# Minibinder substitutions against a pyridoxamine 5'-phosphate oxidase-like protein

The target is a pyridoxamine 5'-phosphate oxidase-like domain-containing protein from Eubacteriales.

Target sequence: MKMDFLNEFNRIMDGTKNIALATTVEDIPNVRLVNFYYNPENKGVVYFATFKGSSKLLEFSNNDKTAFTTIPVNSSEHVRVINASVQKSNLTIYDLKEEFVKKHPDYEITIAQAGQMLEVYELHFKEANVILGIKQAAKIAL

Starting binder sequence: MTEVERLKKEFAARMTVLFNLYDALAKYGTGSGEGEFHVLQSMDMVTFNYAYLIKEAKEEERARQ

Backbone model:
Amino acid sequence: MKMDFLNEFNRIMDGTKNIALATTVEDIPNVRLVNFYYNPENKGVVYFATFKGSSKLLEFSNNDKTAFTTIPVNSSEHVRVINASVQKSNLTIYDLKEEFVKKHPDYEITIAQAGQMLEVYELHFKEANVILGIKQAAKIAL
Amino acid sequence: MTEVERLKKEFAARMTVLFNLYDALAKYGTGSGEGEFHVLQSMDMVTFNYAYLIKEAKEEERARQ
Repeated sequence: MKMDFLNEFNRIMDGTKNIALATTVEDIPNVRLVNFYYNPENKGVVYFATFKGSSKLLEFSNNDKTAFTTIPVNSSEHVRVINASVQKSNLTIYDLKEEFVKKHPDYEITIAQAGQMLEVYELHFKEANVILGIKQAAKIAL
Repeated sequence: MTEVERLKKEFAARMTVLFNLYDALAKYGTGSGEGEFHVLQSMDMVTFNYAYLIKEAKEEERARQ
């Protein structure tokens, strides 16, 4: 059976709640888990929200280069991206509320309690590594 | 008010929001712990960011004297 790695990419991104996001501030690496949203119709763009004061203005303002991996649950399948850039989104969490809550039900409470403290960021990438198993991996273009 | 004092007040206000959110998720959330984890991680990150900003502000105040 011929593997469709773009379809597999979309499946993993839809079925995975978290990515581990790597950033750098003054050559010091940092990593955190973020809940994310991905729309296949908007290729190569991942949305995530952070609280004001946790986004580290110095991290993003000084170096927008990032990398991330999905965190699999009950699977070894994952997506890894090493050439992403991060930027603040023009969208608010209220603009994305329906989609975030559908994927992350706790966001109903999070937005209701602290939505004005949330900021939305975008990860932009043109390539992704899709790993399904031994000898079942490909780099795709987005 | 000094920049150090402003940053400390802002930090306290933001931590208060996160604390109250943690309690709301624990009481009314899905019970998965996922939201709580995200809040605890955010508290950690906010703390590190403000420690850095306050240190920087203290150094800048010292340089002006």

All structures and binding effects described here, however plausible, are computed predictions rather than measurements.

## E36Q and F37K

Both substitutions lie in helix 2 of the starting binder, which serves as the baseline. Glu36 sits near the like-charged target Asp106, and Phe37 rests against target Leu33. The variant's predicted engagement with the target fades sharply.

No reliable bound arrangement emerges. Losing the nonpolar contact may cost more than easing the repulsion gains, although the two effects are not separated.

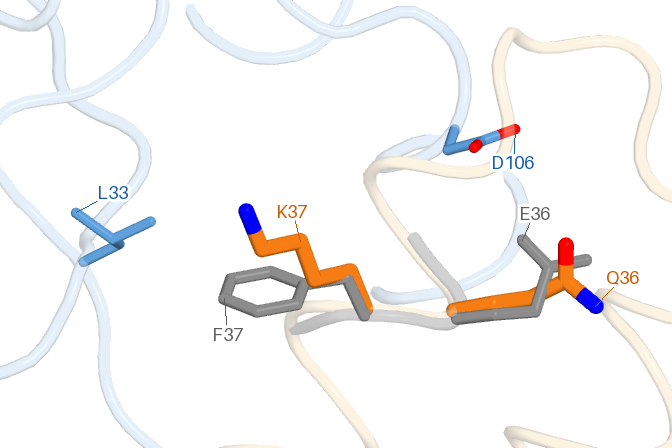
F37K and E36Q laid onto the baseline pose, with old side chains in gray, new ones in orange, and target Leu33 and Asp106 in blue. In every panel, a dashed line is a polar contact in that particular model; the description keeps to bonds found in a majority of the models.

## V17W and M45H

Val17 in binder helix 1 touches target Ala114 and Met117, while Met45 in helix 2 lies against target Arg32 and Ser54. The binder bearing V17W and M45H is predicted to underperform the baseline.

Trp17 keeps only target Met117, and His45 only target Ser54. Binder Phe48 picks up target Leu57, but binder Leu18 and Gln41 lose their packing with target Met117 and Arg32, respectively. The rigid rings may fit less well and displace their neighbors.

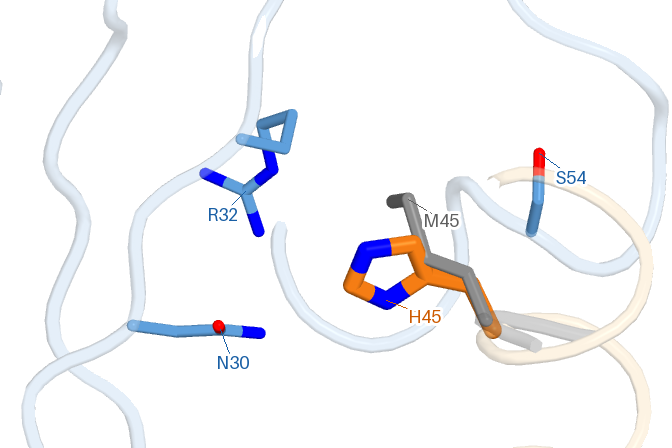
M45H beside target Asn30, Arg32 and Ser54.

## R14V and E34I

Arg14 in binder helix 1 lies against target Lys52 and Met117. Glu34 in helix 2 forms a salt bridge with target Lys17 and a hydrogen bond with target Asn18. Against the target, the variant is expected to perform far worse than the baseline.

Its placement is uncertain. Valine lacks arginine's reach and isoleucine cannot replace glutamate's polar bonds, so either could be responsible.

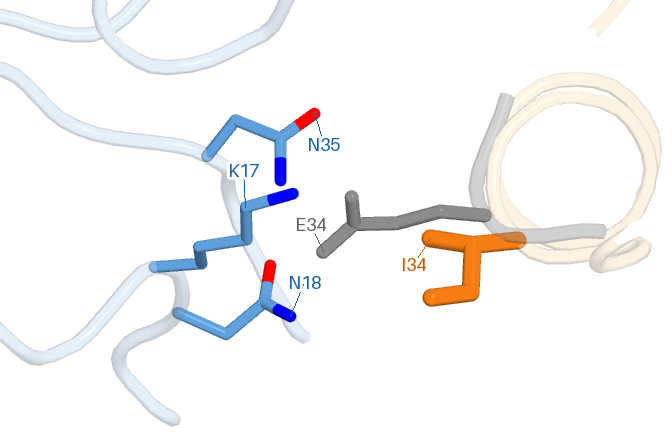
E34I laid onto the baseline pose near target Lys17, Asn18 and Asn35.

## R14L and H38Q

This variant replaces binder Arg14, the partner of target Lys52 and Met117, along with His38 in helix 2, which only grazes target Leu33 and Asn35. Compared with the baseline, its modelled binding is judged much worse.

No dependable complex is available to inspect. Leucine could in principle pack against methionine, so the result may reflect a need for arginine's length or charge, or for the histidine ring.

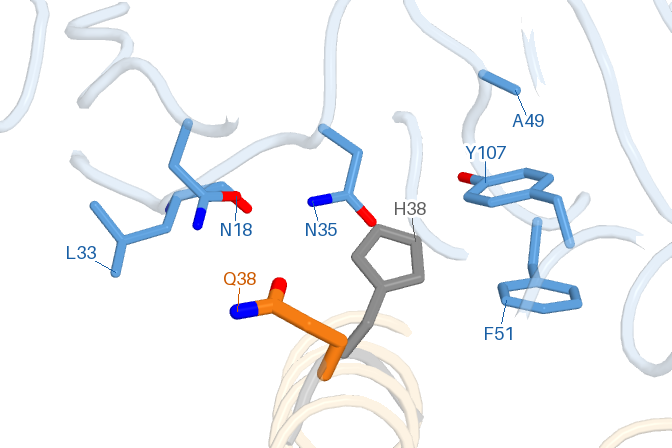
H38Q laid onto the baseline pose near target Asn18, Leu33, Asn35 and Phe51.

## V17Y and S32K

Binder Val17 meets target Ala114 and Met117, and Ser32 in the binder's loop brushes target Asp106. The model output for V17Y with S32K is severely impaired binding.

The variant finds no convincing position on the target. As with tryptophan, an aromatic ring at position 17 may be too bulky against the target helix, and any attraction between Lys32 and target Asp106 appears not to compensate.

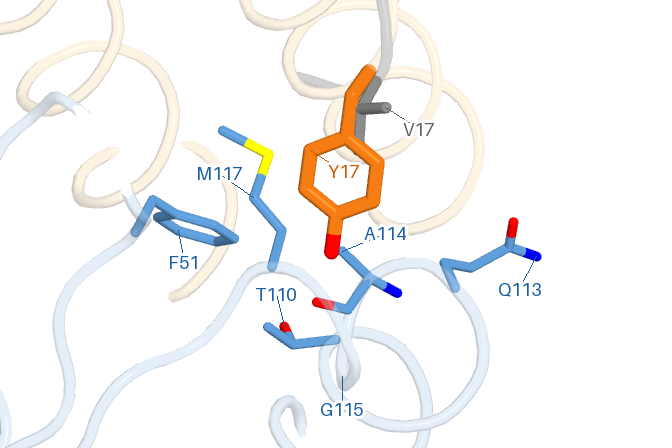
V17Y laid onto the baseline pose near target Gln113, Ala114 and Met117.

## L18I and N49Q

Leu18 in binder helix 1 contacts target Phe51 and Met117. Asn49 in helix 2 hydrogen-bonds to the backbone of target Gly53 and Ser54 and touches target Lys56. The variant's engagement is predicted to weaken greatly.

Its contacts cannot be assigned. Both substitutions preserve chemistry but alter shape: isoleucine branches closer to the backbone, and glutamine carries its amide farther out. Exact geometry probably matters at one or both sites.

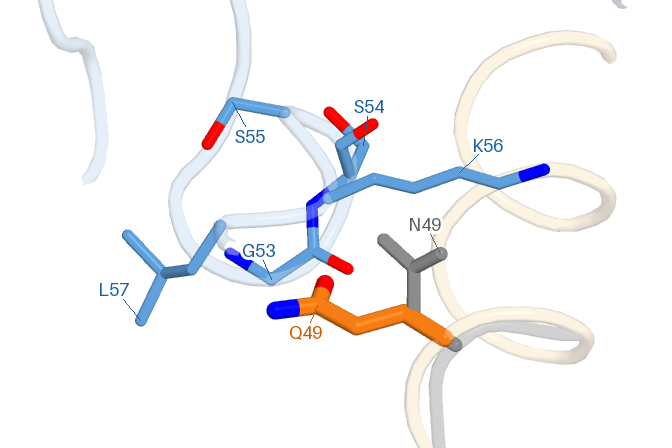
N49Q laid onto the baseline pose near target Gly53, Ser54 and Lys56.

## R14Y and V46F

Aromatic rings replace binder Arg14, which contacts target Lys52 and Met117, and Val46 in helix 2, which sits against target Gly53 and Ser54. In the prediction, the binder bearing this pair falls far short of the baseline.

No trustworthy binding mode appears. Packing against glycine brings position 46 close to the target backbone, where phenylalanine may not fit. Losing Arg14 could also contribute.

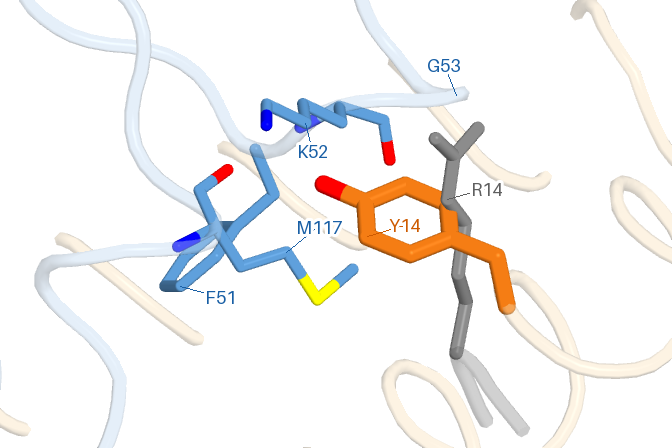
R14Y laid onto the baseline pose near target Phe51, Lys52, Gly53 and Met117.

## F37W and Y50T

In binder helix 2, Phe37 leans on target Leu33, and Tyr50 just reaches target Gly53. Against the target, this variant is computed to perform worse than the baseline.

Neither new residue holds a consistent target contact. Binder Arg14 gains packing with target Gly53, and binder Tyr52 with target Glu26, but binder Glu56 comes near that same acidic residue. Binder Leu18 loses target Met117, and binder Glu34 loses its hydrogen bond to target Asn18. These scattered changes suggest a shift to a poorer fit.

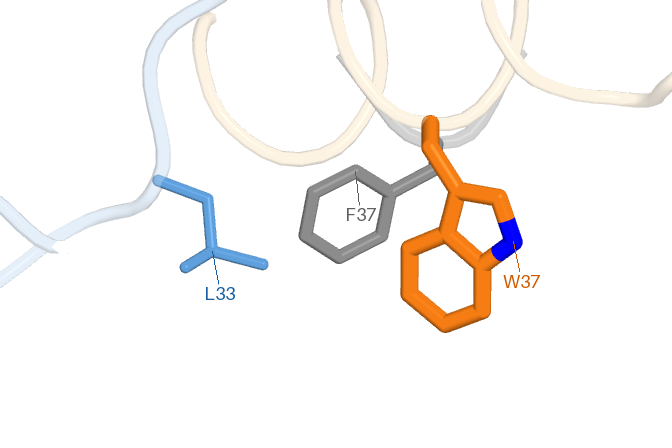
F37W beside target Leu33.

## R14Y and V46I

Tyrosine again replaces binder Arg14 next to target Lys52 and Met117, while binder Val46, against target Gly53 and Ser54, grows by one carbon. Set against the baseline, the variant's predicted binding is judged far worse.

The complex is poorly defined. A milder substitution at position 46 does not rescue R14Y, and every variant lacking Arg14 has fared badly. This points toward the arginine, though it is never changed alone.

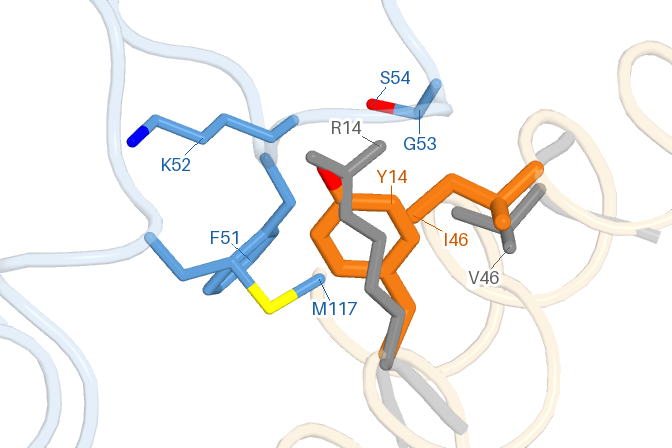
R14Y and V46I laid onto the baseline pose near target Lys52, Gly53, Ser54 and Met117.

## E36G and F37D

Binder Glu36 neighbors the negative charge of target Asp106, and binder Phe37 covers target Leu33. For E36G with F37D, the model reports greatly impaired binding.

No clear docking arrangement results. Glycine tends to destabilize helices, and aspartate is a poor partner for leucine. Together with the lysine and tryptophan variants, this suggests that position 37 suits a nonpolar group of phenylalanine's size.

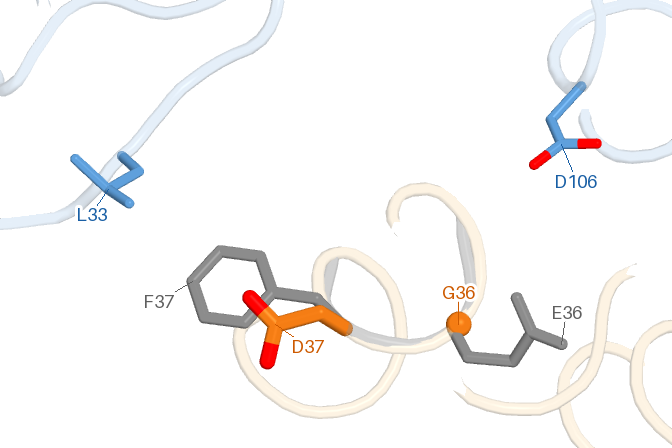
F37D and E36G laid onto the baseline pose near target Leu33 and Asp106.

## L25P and Y50N

Leu25 in binder helix 1 nestles against target Asp106 and Ile109, while binder Tyr50 skims target Gly53. The variant's modelled engagement drops steeply.

It cannot be placed with confidence. Proline is the likelier cause, since it removes the leucine side chain and cannot donate a helical backbone hydrogen bond, but Y50N may share the blame.

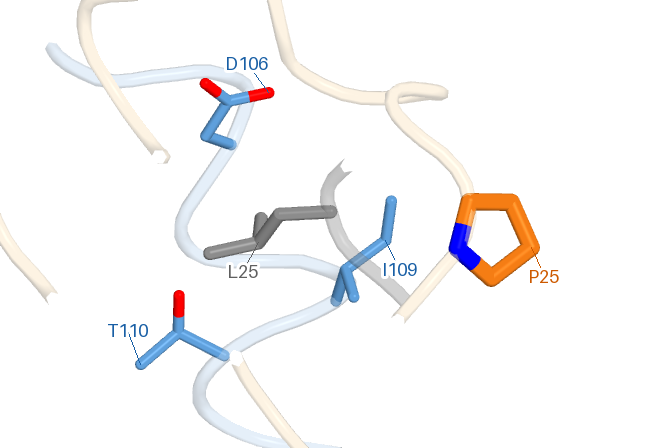
L25P laid onto the baseline pose near target Asp106, Ile109 and Thr110.

## L21E and H38Y

Leu21 in binder helix 1 sits among target Phe51, Ile109, Thr110 and Gln113. Binder His38 lightly touches target Leu33 and Asn35. The binder bearing L21E and H38Y is expected to trail the baseline by a wide margin.

The prediction offers no credible interface. Burying a carboxylate in a largely nonpolar patch is probably costly, and the larger ring at position 38 may add crowding.

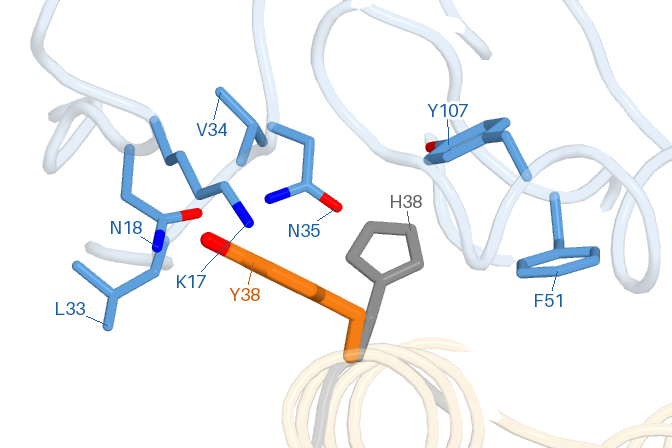
H38Y laid onto the baseline pose near target Asn18, Leu33, Val34 and Asn35.

## T30S and V46I

Thr30 in the binder's loop packs against target Asp106 and hydrogen-bonds to it through both backbone and side chain. Binder Val46 contacts target Gly53 and Ser54. Against the target, the variant is predicted to perform better than the baseline, and both substitutions carry forward.

Ser30 keeps the hydrogen bonds without the packing, and Ile46 touches target Gly53 alone. Binder Gly35 loses its backbone hydrogen bond to target Asp106. These contacts do not explain the gain. The tolerance of Ile46 here does suggest that R14Y was the problem in their earlier pairing.

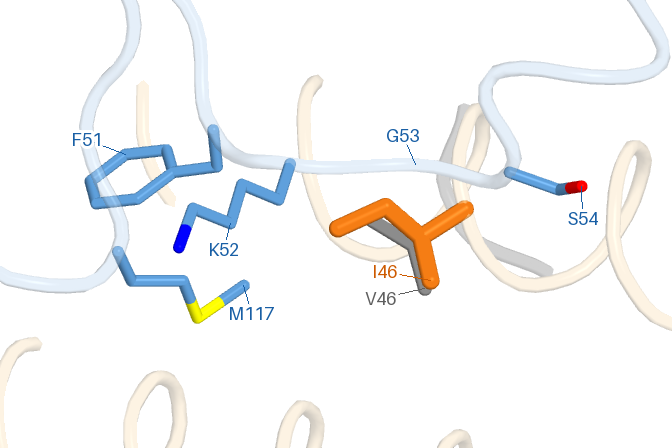
V46I beside target Phe51, Lys52, Gly53, Ser54 and Met117.

## G35S and M45E

In helix 2 of the new baseline, Gly35 has only marginal contact with target Asp106, and Met45 rests on target Arg32. The variant's computed binding is judged better, and it becomes the baseline.

Ser35 packs against target Asp106 and hydrogen-bonds to it. Glu45 forms salt bridges with target Arg32 and Lys56, and both touches and hydrogen-bonds to target Ser54. Binder Asn49 also gains contact with target Ser55. A hydroxyl beside an acid and a carboxylate between basic residues are both complementary pairings, so either or both may supply the gain.

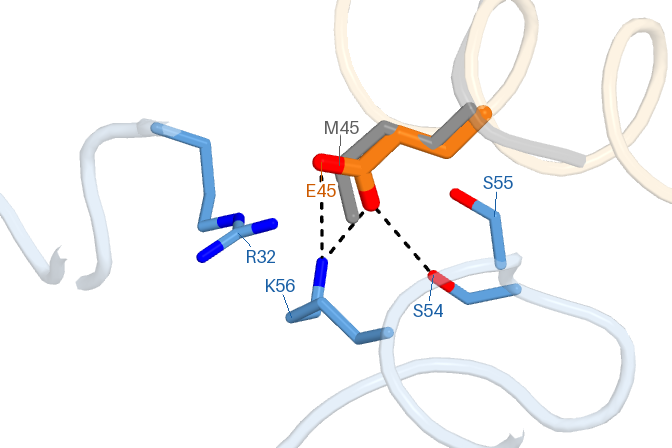
M45E beside target Arg32, Ser54, Ser55 and Lys56.

## L25Y and I46K

Binder Leu25 contacts target Asp106 and Ile109. Binder Ile46 now only brushes target Met117 and the stretch from Phe51 to Ser54. Model output for L25Y with I46K shows heavily impaired binding.

No settled complex is obtained. Tyrosine may overfill the leucine site, while Lys46 would bring a positive charge near target Lys52.

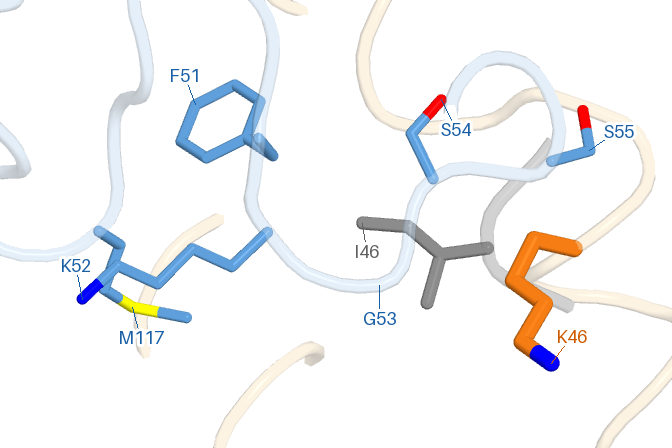
I46K laid onto the baseline pose near target Phe51, Lys52, Gly53 and Ser54.

## H38V and Y50N

Binder His38 is more engaged in this baseline than at the start. It hydrogen-bonds to target Asn18, Asn35 and the Leu33 backbone, and packs along target Leu33, Val34 and Asn35. Binder Tyr50 still just grazes target Gly53. The variant's predicted engagement fades, so the baseline stays.

Val38 scarcely reaches target Asn35, and binder Asn50 makes no lasting contact. The lost histidine network is the likelier cause, although Y50N is not tested separately.

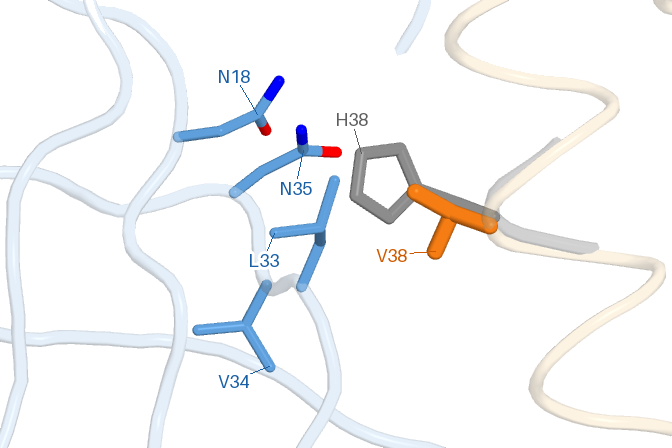
H38V beside target Asn18, Leu33, Val34 and Asn35.

## The resulting design and the target's preferences

The best design carries T30S, G35S, M45E and V46I. It is predicted to bind far better than the starting binder, with a confidently modelled interface.

Final binder sequence: MTEVERLKKEFAARMTVLFNLYDALAKYGSGSGESEFHVLQSMDEITFNYAYLIKEAKEEERARQ

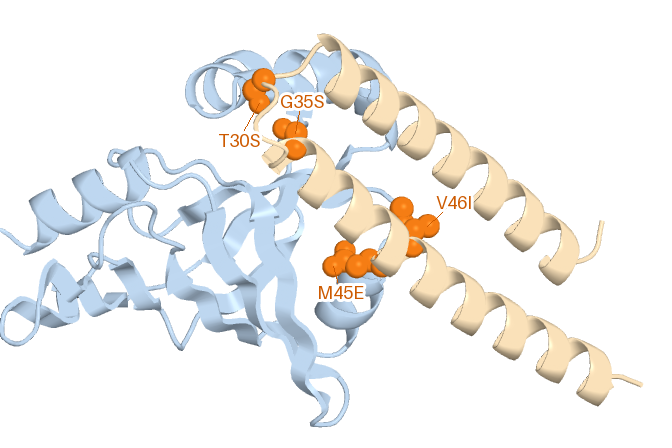
The whole final complex, with the target in pale blue, the binder in pale orange and the side chains that differ from the start as orange spheres.

Because substitutions come in pairs, preferences at single positions are inferences. On binder helix 1, the predictions favor moderately sized aliphatic side chains: Val17, Leu18, Leu21 and Leu25 together cover target Phe51 and the helix running from Asp106 to Met117. They also favor keeping the long binder Arg14 against target Lys52 and Met117.

In the loop and helix 2, the predictions favor matched polar groups. Binder Ser30 and Ser35 hydrogen-bond to target Asp106. The acidic binder Glu34 pairs with target Lys17, and binder Glu45 with target Arg32 and Lys56. Binder His38, Gln41 and Asn49 hydrogen-bond to the target backbone. Alongside these, the predictions favor phenylalanine at binder position 37, against target Leu33, and a compact branched residue at 46.

The predictions disfavor variants with aromatic bulk at binder positions 17, 25 or 46, charge at 21, 37 or 46, or proline or glycine introduced into the helices. They also argue against replacing binder Arg14 or His38, and against assuming that conservative pairs such as L18I with N49Q are harmless.